The binder covered a surface made mostly of loops on its target, a bacterial transcription activator effector binding domain-containing protein from Amycolatopsis. Acidic side chains were scattered across this surface, among small nonpolar residues and aromatic rings. The binder was a 63-residue minibinder with two helices and a proline-rich tail.

Target sequence: MHLVVHADQRQFSIRDSASRLDGSGWTPVAVEFHRIGAEPGGIAIATARSDVVESSVELLPSPPPVDSSAEHVVEADLPVPSGRLVISGPADYPSQEKFFSVLPGLYRARVSYVPAAAPSVTWNEHEYGEHYRYVVELWPVAGRSDVEVLRQGAAVWDG

Starting binder sequence: MKKYTEAELFMITLAHWKAQAEGDDEAAAEYLEILQQARKERIRKKAERLAAWKNGEGPPPPR

Predicted starting complex, target first:
């Protein structure tokens, strides 16, 4: 599923529809290194810009090869007990949220920051920064694992 | 009317989430309103900047 998300305050999130984020995932390590805030209820994804961003969410049977073009790659658990994921920006009204259905269960989520061309309408220098597509790949897992950074991107996100 | 810095808006995002998680619907609605106004203002400023650039009155977009 391809989507466009308002990444207000340099983030958007993916969560189980029956859960809420409370911000506890944004620890110093998450802000500085992981670039995601992982919580029991979902994952907040730091973006390089406070802007409308491109994202994709795809369900896979097993872990794919790591995208060699991605500059930052991080994995975390994503519990989906309701079988319904919500993808949203921080300022979304409920009507603006996006949904993705999966079988209820525990997933591993890989978030890949894939370089993209600058949008033609982005030319404000204090909003200037790297442009990415935020690719989220999910596959079912049997057990929990820690947050894992597979590729550490440059420190362009000051959260 | 009130303007918030990006850092303040980030903290308001976290406060919004905490209010939702705690079931404080009134606080959650107040925080969401602040965040929505900030989004609308960012969109308005980008539109003004783009219009100015197209009229030769502003810097070109980054490559």
């Amino acid at each position: 599923m391809h989507l466009v998300v308002h990444a207000d305050q340099r983030q958007f999130s993916i969560r189980d529809s029956a859960s809420r984020l409370d911000g506890s995932g944004w620890t110093p390590v998450a802000v500085e290194f992981h670039r995601i805030g992982a919580e029991p209820g979902g994952i907040a994804i730091a973006t390089a810009r406070s802007d409308v961003v491109e994202s994709s969410v795809e369900l896979l049977p097993s872990p794919p090869p790591v995208d060699s073009s991605a500059e930052h790659v991080v994995e975390a658990d994503l519990p989906v007990p309701s079988g319904r994921l919500v993808i949203s920006g921080p300022a979304d009204y409920p009507s603006q949220e996006k949904f993705f259905s999966v079988l209820p269960g525990l997933y591993r989520a890989r978030v890949s920051y894939v370089p993209a061309a600058a949008p033609s309408v982005t030319w404000n220098e204090h909003e200037y920064g790297e442009h990415y597509r935020y690719v989220v790949e999910l596959w079912p897992v049997a057990g929990r694992s820690d947050v894992e950074v597979l590729r550490q991107g440059a420190a362009v996100w000051d959260g | 009317m009130k303007k918030y810095t990006e850092a303040e808006l980030f903290m308001i995002t976290l406060a919004h989430w905490k209010a939702q998680a705690e079931g404080d619907d009134e606080a959650a609605a107040e925080y969401l309103e602040i965040l929505q106004q900030a989004r609308k203002e960012r969109i308005r400023k980008k539109a003004e900047r783009l219009a100015a650039w197209k009229n030769g009155e502003g810097p070109p977009p980054p490559r």

All structures and outcomes here were computed by a predictive model, and none was measured. Each variant was made from the template, meaning the best design so far, and compared with it.

## Variant 1: R39L+P61E

Binder R39, in helix 2, formed salt bridges with target D8 and D92, hydrogen-bonded to Q96 and lay against H6 and A91. Binder P61, in the tail, rested on target W123. The variant ranked far lower, and no reliable binding mode emerged. Leucine cannot pair with acidic groups, so losing the arginine was a likely cause, although the tail changed too.

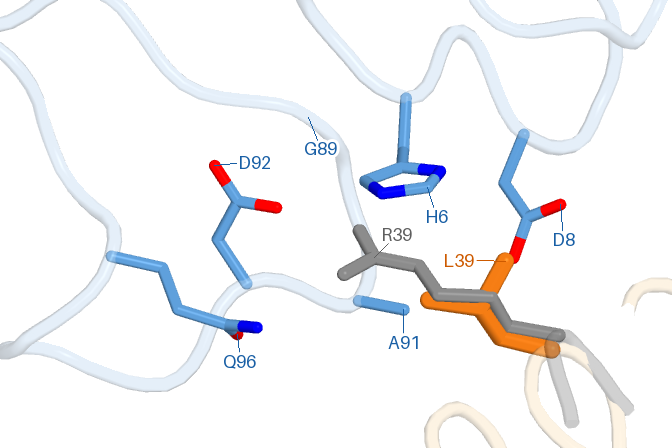
R39L beside target D8, D92 and Q96, with the old side chain in gray, the new one in orange and target residues in blue. Here and below, any dashes link polar atoms that lie close in one sampled model; the discussion ignores those that don't recur across predictions.

## Variant 2: A51I+P60M

Neither binder A51, in helix 2, nor P60, in the tail, had a stable contact with the target. Predicted affinity was essentially unchanged. The larger side chains found no partner either, although binder K46 gained contact with target E125. Nonpolar bulk probably offered little without a surface to cover.

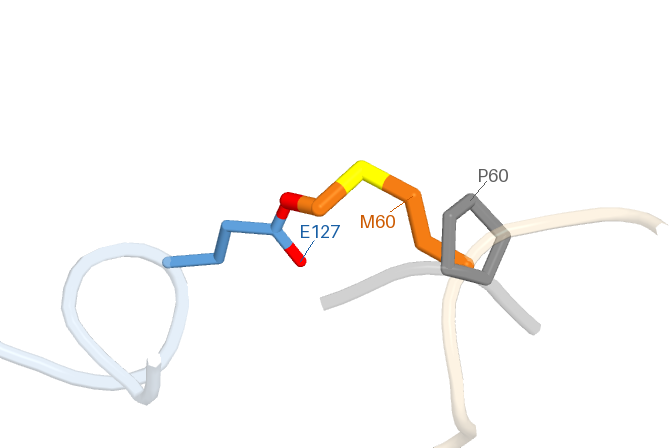
P60M near target E127, with the old binder overlaid on the new pose.

## Variant 3: K46F+R63E

Binder K46 formed a salt bridge with target D51 and lay against E127, while binder R63 had no regular partner. The variant ranked about level with the template. F46 settled against target T122 and W123, E63 grazed target A118 and H131, and binder L50 lost its contact with W123. New aromatic packing may have offset what was lost.

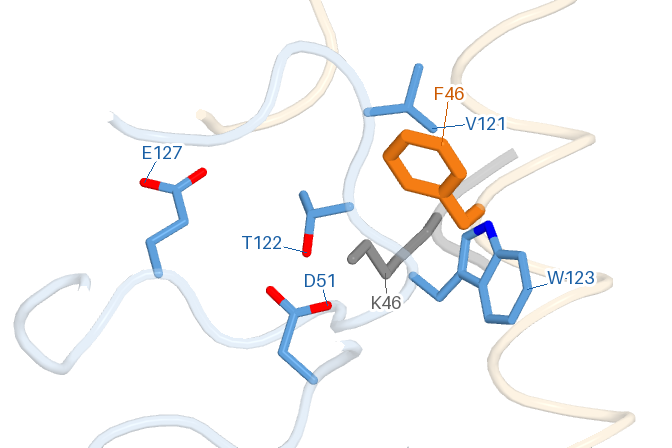
K46F with target D51, T122, W123 and E127.

## Variant 4: T13M+I43N+P61I+P62W

Binder T13, in helix 1, hydrogen-bonded to target Q9 and touched P90. Binder I43 grazed target H6, while P61 and P62 rested on target W123 and Y128, respectively. This combination ranked lower. M13 lay against target Q11 and P90 without the hydrogen bond, N43 still grazed H6, and both tail positions disengaged. Losing the threonine hydroxyl may have mattered, but its effect was not isolated.

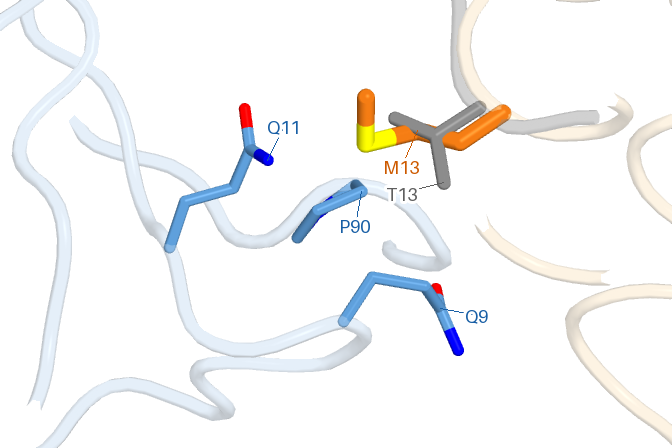
T13M with target Q9, Q11 and P90.

## Variant 5: Q36F+R42V

In helix 2, binder Q36 touched target Y93 and hydrogen-bonded to Q96 and the A91 backbone. Binder R42 formed a salt bridge with target D8 and a hydrogen bond to the S50 backbone. The ranking hardly moved. F36 kept only the Y93 contact, and V42 merely brushed S50. Either those polar bonds were dispensable, or packing between the aromatic rings made up for them.

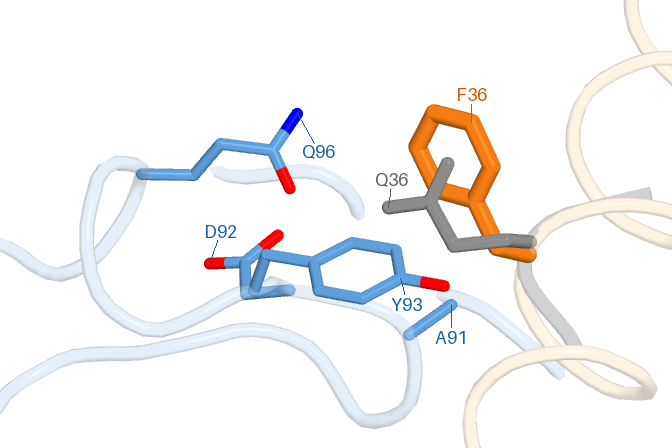
Q36F with target A91, Y93 and Q96.

## Variant 6: F10T+L32H

Binder F10, in helix 1, leaned on target W26, and binder L32, in helix 2, covered target A91 and Y93. Predicted affinity stayed about the same. T10 only skimmed target Q9, whereas H32 preserved the leucine's contacts and added hydrogen bonds to the backbone of A91 and D92. A gain at one site may have balanced a loss at the other.

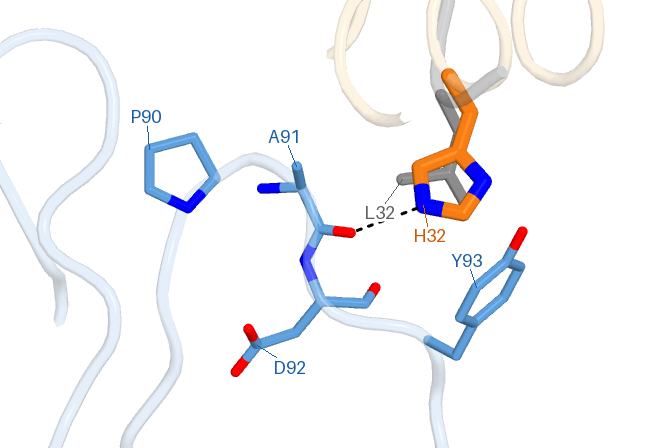
L32H with target A91, D92 and Y93.

## Variant 7: L35A+R42Q

Binder L35, in helix 2, sat against target A91, and binder R42 engaged target D8 and S50. The pair of replacements ranked lower. A35 still reached A91, and Q42 hydrogen-bonded to S50 but lacked the salt bridge. Because variant 5 had tolerated the loss of R42, thinner packing at position 35 was the likelier cause.

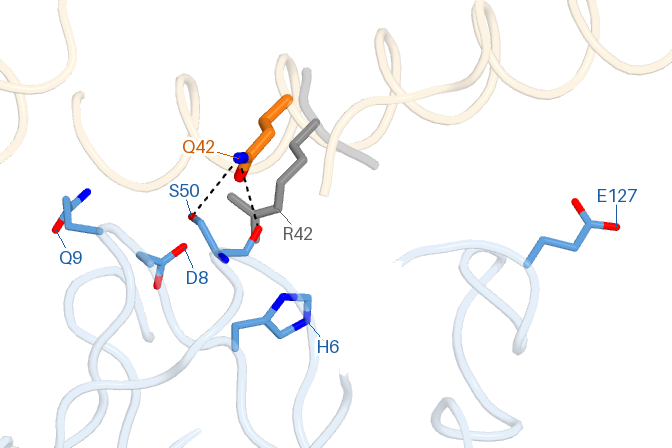
R42Q with target D8 and S50.

## Variant 8: W17R+Q36N+K46R+P61K

Binder W17, in helix 1, spread across target L21, D22 and G23. Binder Q36 engaged target A91, Y93 and Q96, K46 paired with target D51, and P61 touched target W123. Predicted affinity was lower. R17 hydrogen-bonded to target Q11 but left G23, N36 lost Q96, R46 kept the salt bridge, and K61 had no lasting contact. The broad tryptophan ring may have suited its loop better than arginine, though any of the replacements could have contributed.

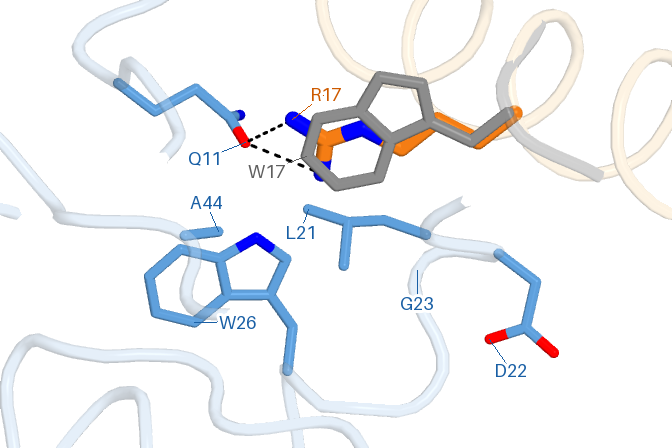
W17R with target Q11, L21, D22 and G23.

## Variant 9: Q36I+P60Q

Binder Q36 hydrogen-bonded to target A91 and Q96, while binder P60 had no steady partner. The variant ranked lower than the template. I36 touched target A91 and Y93 without hydrogen bonds, Q60 stayed free, and binder L32 and L50 lost target Y93 and W123, respectively. Isoleucine, which branches close to the backbone, perhaps fitted here less well than phenylalanine had.

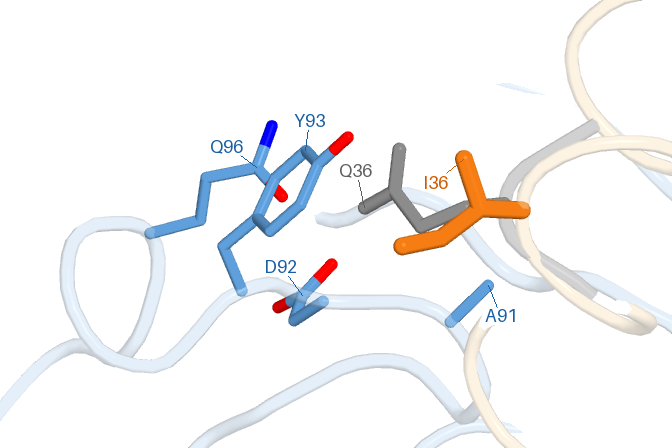
Q36I with target A91, Y93 and Q96.

## Variant 10: I43V+L50Y

In helix 2, binder I43 grazed target H6, and binder L50 rested on target W123. There was no clear change in rank. Neither new side chain held a contact with the target, suggesting that the original contacts had contributed little.

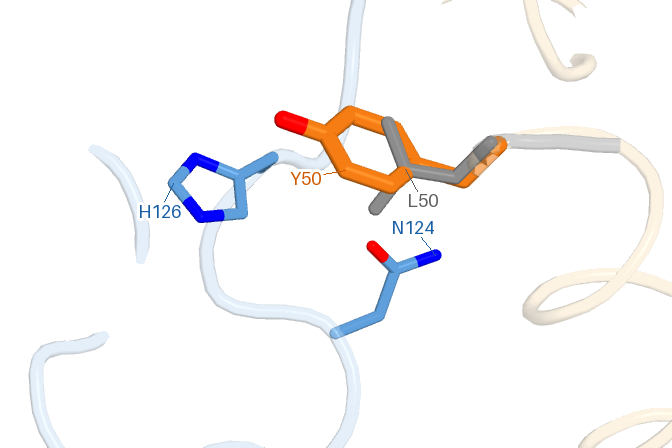
L50Y near target N124 and H126, with the old binder overlaid on the new pose.

## Variant 11: L9A+P61H

Binder L9, in helix 1, touched target Q9, and binder P61 touched target W123. Predicted affinity was higher, and this variant became the template. A9 still met Q9, while H61 made no persistent contact. Elsewhere, binder E6 gained a salt bridge with target R10, and binder F10 reached target Q11. Helix 1 may have settled differently, but neither replacement could be credited alone.

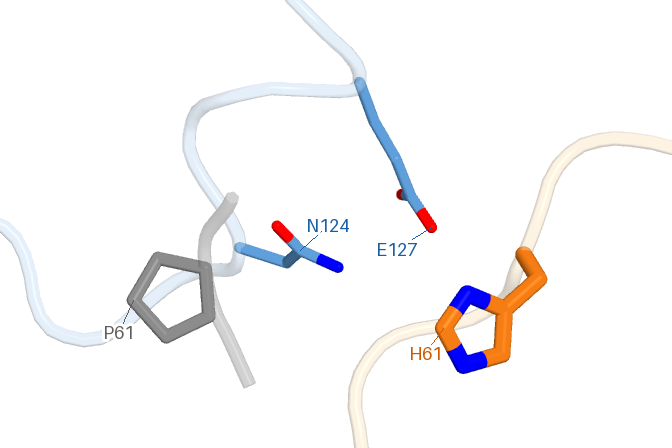
P61H near target N124 and E127, with the old binder overlaid on the new pose.

## Variant 12: E6D+A21G+R39F+L50H

In helix 1 of the new template, E6 bonded to target R10 and S50, and A21 brushed target R20. Binder R39 still bridged target D8 and D92, while binder L50 had no stable contact. The variant ranked far lower and could not be placed on the target with confidence. As in variant 1, an uncharged residue had displaced the arginine, which again made position 39 the leading suspect.

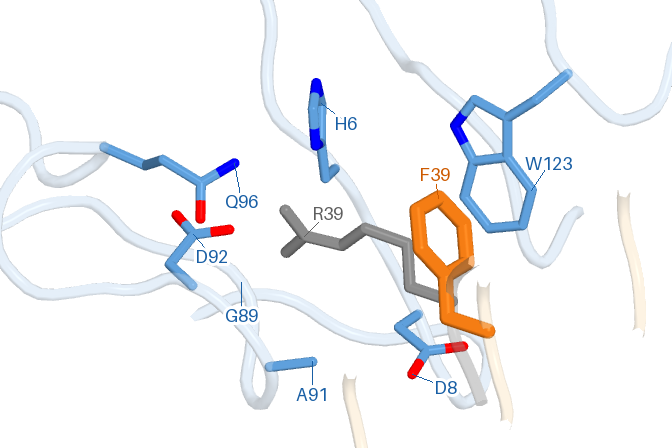
R39F with target H6, D8, D92 and Q96.

## Variant 13: L32Q+R39Q

Binder L32 covered target A91 and Y93, near the salt bridges from binder R39 to target D8 and D92. Predicted affinity was far lower, and the binder's position was uncertain. Glutamine can form hydrogen bonds but is neutral and shorter than arginine, so polarity alone seemed insufficient at position 39. L32Q may have added to the loss.

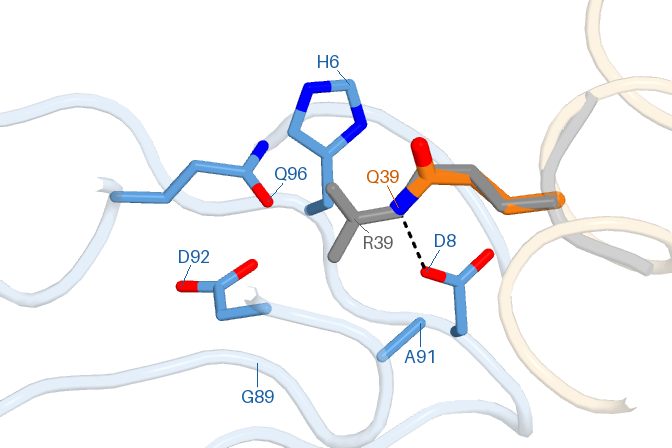
R39Q with target D8, A91, D92 and Q96.

## Variant 14: L35S+R49Q

Binder L35 lay against target A91. Farther along helix 2, R49 rested on target W123 and Y128 and hydrogen-bonded to the latter. The result ranked far lower, with no dependable model of the complex. Small, polar serine probably could not supply leucine's packing, in line with variant 7, but the loss of R49 could also have been responsible.

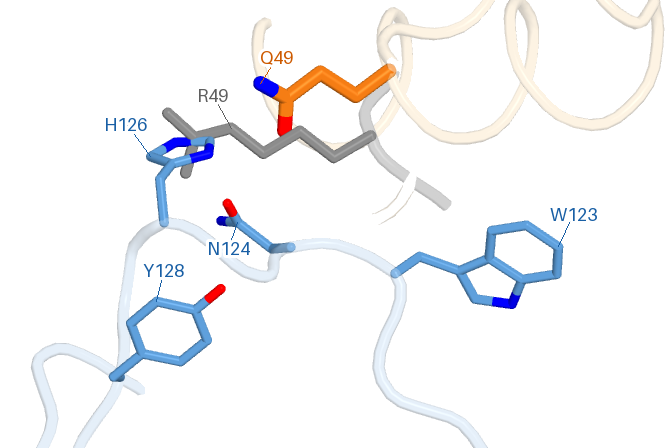
R49Q with target W123 and Y128.

## Variant 15: A9T+T13V+L35V+Q36T

Binder A9 and T13 both met target Q9, the threonine through a hydrogen bond. Binder L35 and Q36 both met target A91, with Q36 also reaching Y93 and Q96. Predicted affinity came out far lower, and no trustworthy pose remained. Every new side chain branched close to the backbone, a shape that helices tend to disfavor. That, along with lost hydrogen bonding and reach, might explain the result.

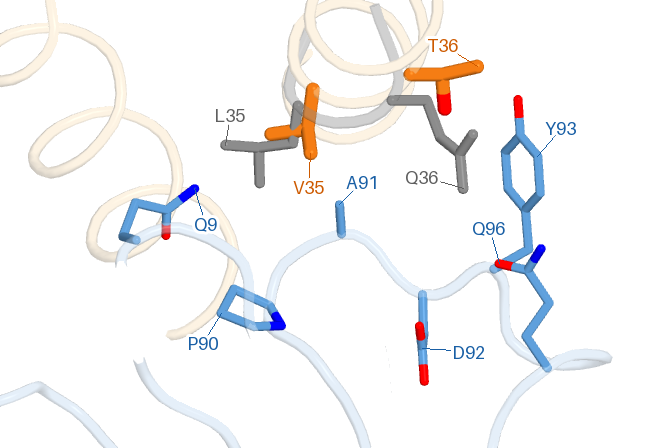
Q36T and L35V near target A91, Y93 and Q96, with the variant overlaid on the template's pose.

## Variant 16: A7P+A9L+A21I+L50I

In helix 1, binder A9 touched target Q9 and binder A21 only brushed target R20. Binder A7 and L50 had no regular partners. This variant ranked higher and became the template, keeping H61 while restoring the original L9.

I21 lay against target R20 and D22, L9 touched Q9, and P7 and I50 stayed free. Binder E6 lost its bonds to target R10 and S50, and binder F10 left target Q11. Fuller packing at position 21 was a plausible source of the gain, though it was not tested alone.

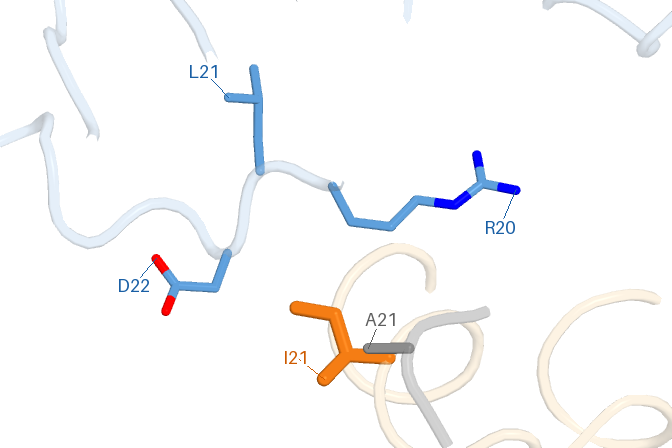
A21I with target R20, L21 and D22.

## Variant 17: Q20E+I21D

Binder Q20 and I21 both leaned on target R20, and I21 also touched target D22. With acidic residues at both positions, predicted affinity was lower. E20 formed a salt bridge with R20, while D21 kept R20 but lost D22. Repulsion from D22 may have outweighed the new charge pair, since an exposed salt bridge often adds little.

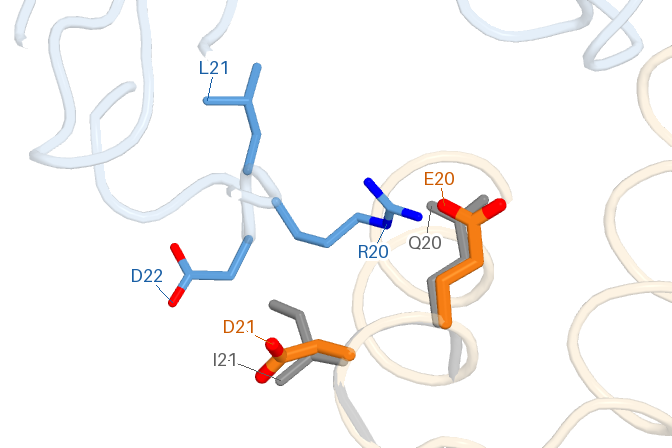
Q20E and I21D with target R20, L21 and D22.

## Variant 18: I21N+Q36Y

Binder I21 covered target R20 and D22, and binder Q36 engaged target A91, Y93 and Q96. The variant roughly tied with the template. N21 hydrogen-bonded to the backbone of target L21, and Y36 kept only Y93. Hydrogen bonds from binder T13 to target Q9 and from binder R39 to target Q96 disappeared, so neither seemed essential. A neutral polar contact may have stood in for packing at position 21, and position 36 again accepted a ring.

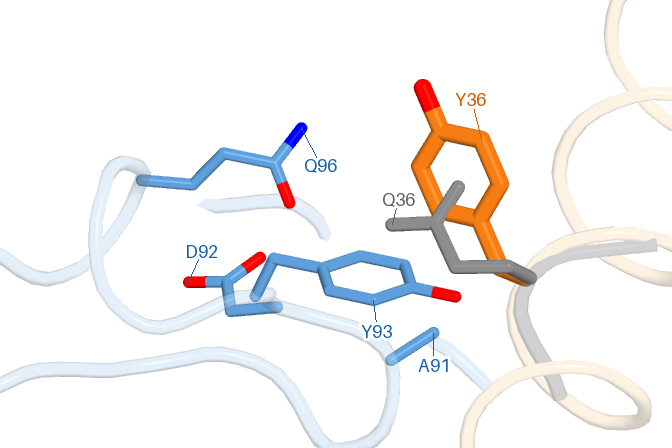
Q36Y with target A91, Y93 and Q96.

## Variant 19: H16R+A38G

Binder H16, in helix 1, only skimmed target P90, and binder A38, in helix 2, had no stable contact. Predicted affinity was higher, and both replacements were kept. R16 hydrogen-bonded to the P90 backbone, while G38 remained free. Binder E6 regained target S50, F10 gained target Q9 and lost W26, and R39 lost packing against target D8 but kept the salt bridge. Arginine's longer reach offered a likely explanation, though an effect of glycine could not be excluded.

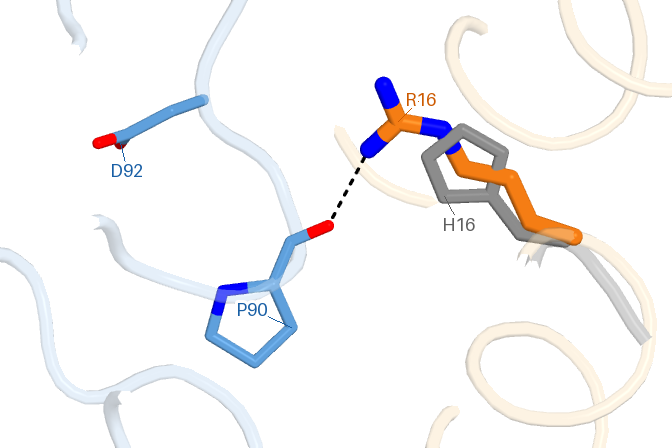
H16R with target P90 and D92.

## The resulting design

Variant 19 was the best design overall and ranked far higher than the start. It carried A7P+H16R+A21I+A38G+L50I+P61H.

Final binder sequence: MKKYTEPELFMITLARWKAQIEGDDEAAAEYLEILQQGRKERIRKKAERIAAWKNGEGPPHPR

Its interface was predicted with confidence. Helix 1 spanned the target's Q9 region, P90 and the loop from R20 to G23. Helix 2 ran from target A91 and Y93 past a series of acidic residues, with binder K46 pairing with target D51 and E125, and binder R49 with target E127. Binder W53 and H61 both rested on target W123, and H61 now also hydrogen-bonded to the backbone of target V121.

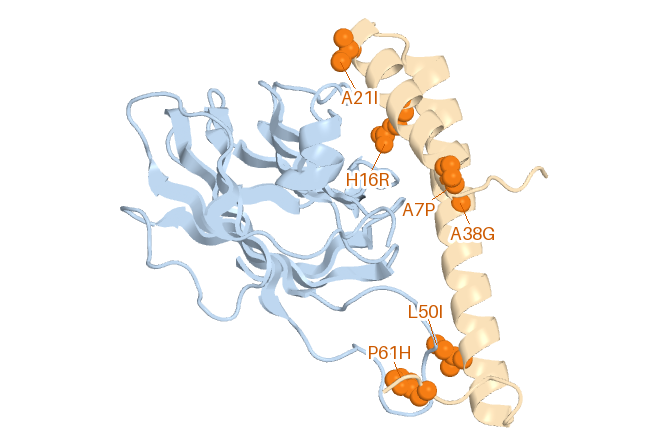
The final complex, with the target in pale blue, the binder in pale orange and side chains that differ from the start as orange spheres.

## What this target wanted from a binder

The predictions most consistently favored arginine at binder position 39, bridging target D8 and D92, and leucine at position 35, against target A91. Every variant lacking R39 ranked far lower, and every one lacking L35 ranked lower or far lower. Replacements always came in groups, so these assignments remained inferences.

On binder helix 1, the favored designs had arginine at 16 to reach the target backbone and isoleucine at 21 to cover target R20 and D22, although asparagine was tolerated at 21. Weaker evidence supported keeping binder T13, W17 and R49. Position 36 suited glutamine or an aromatic ring beside target Y93, while binder positions 10, 42, 46 and 50 appeared more forgiving.

The predictions argued against uncharged residues at binder position 39, smaller side chains at 35, isoleucine, threonine or asparagine at 36, and an acidic pair at 20 and 21. Extra bulk that did not reach the target brought no evident benefit.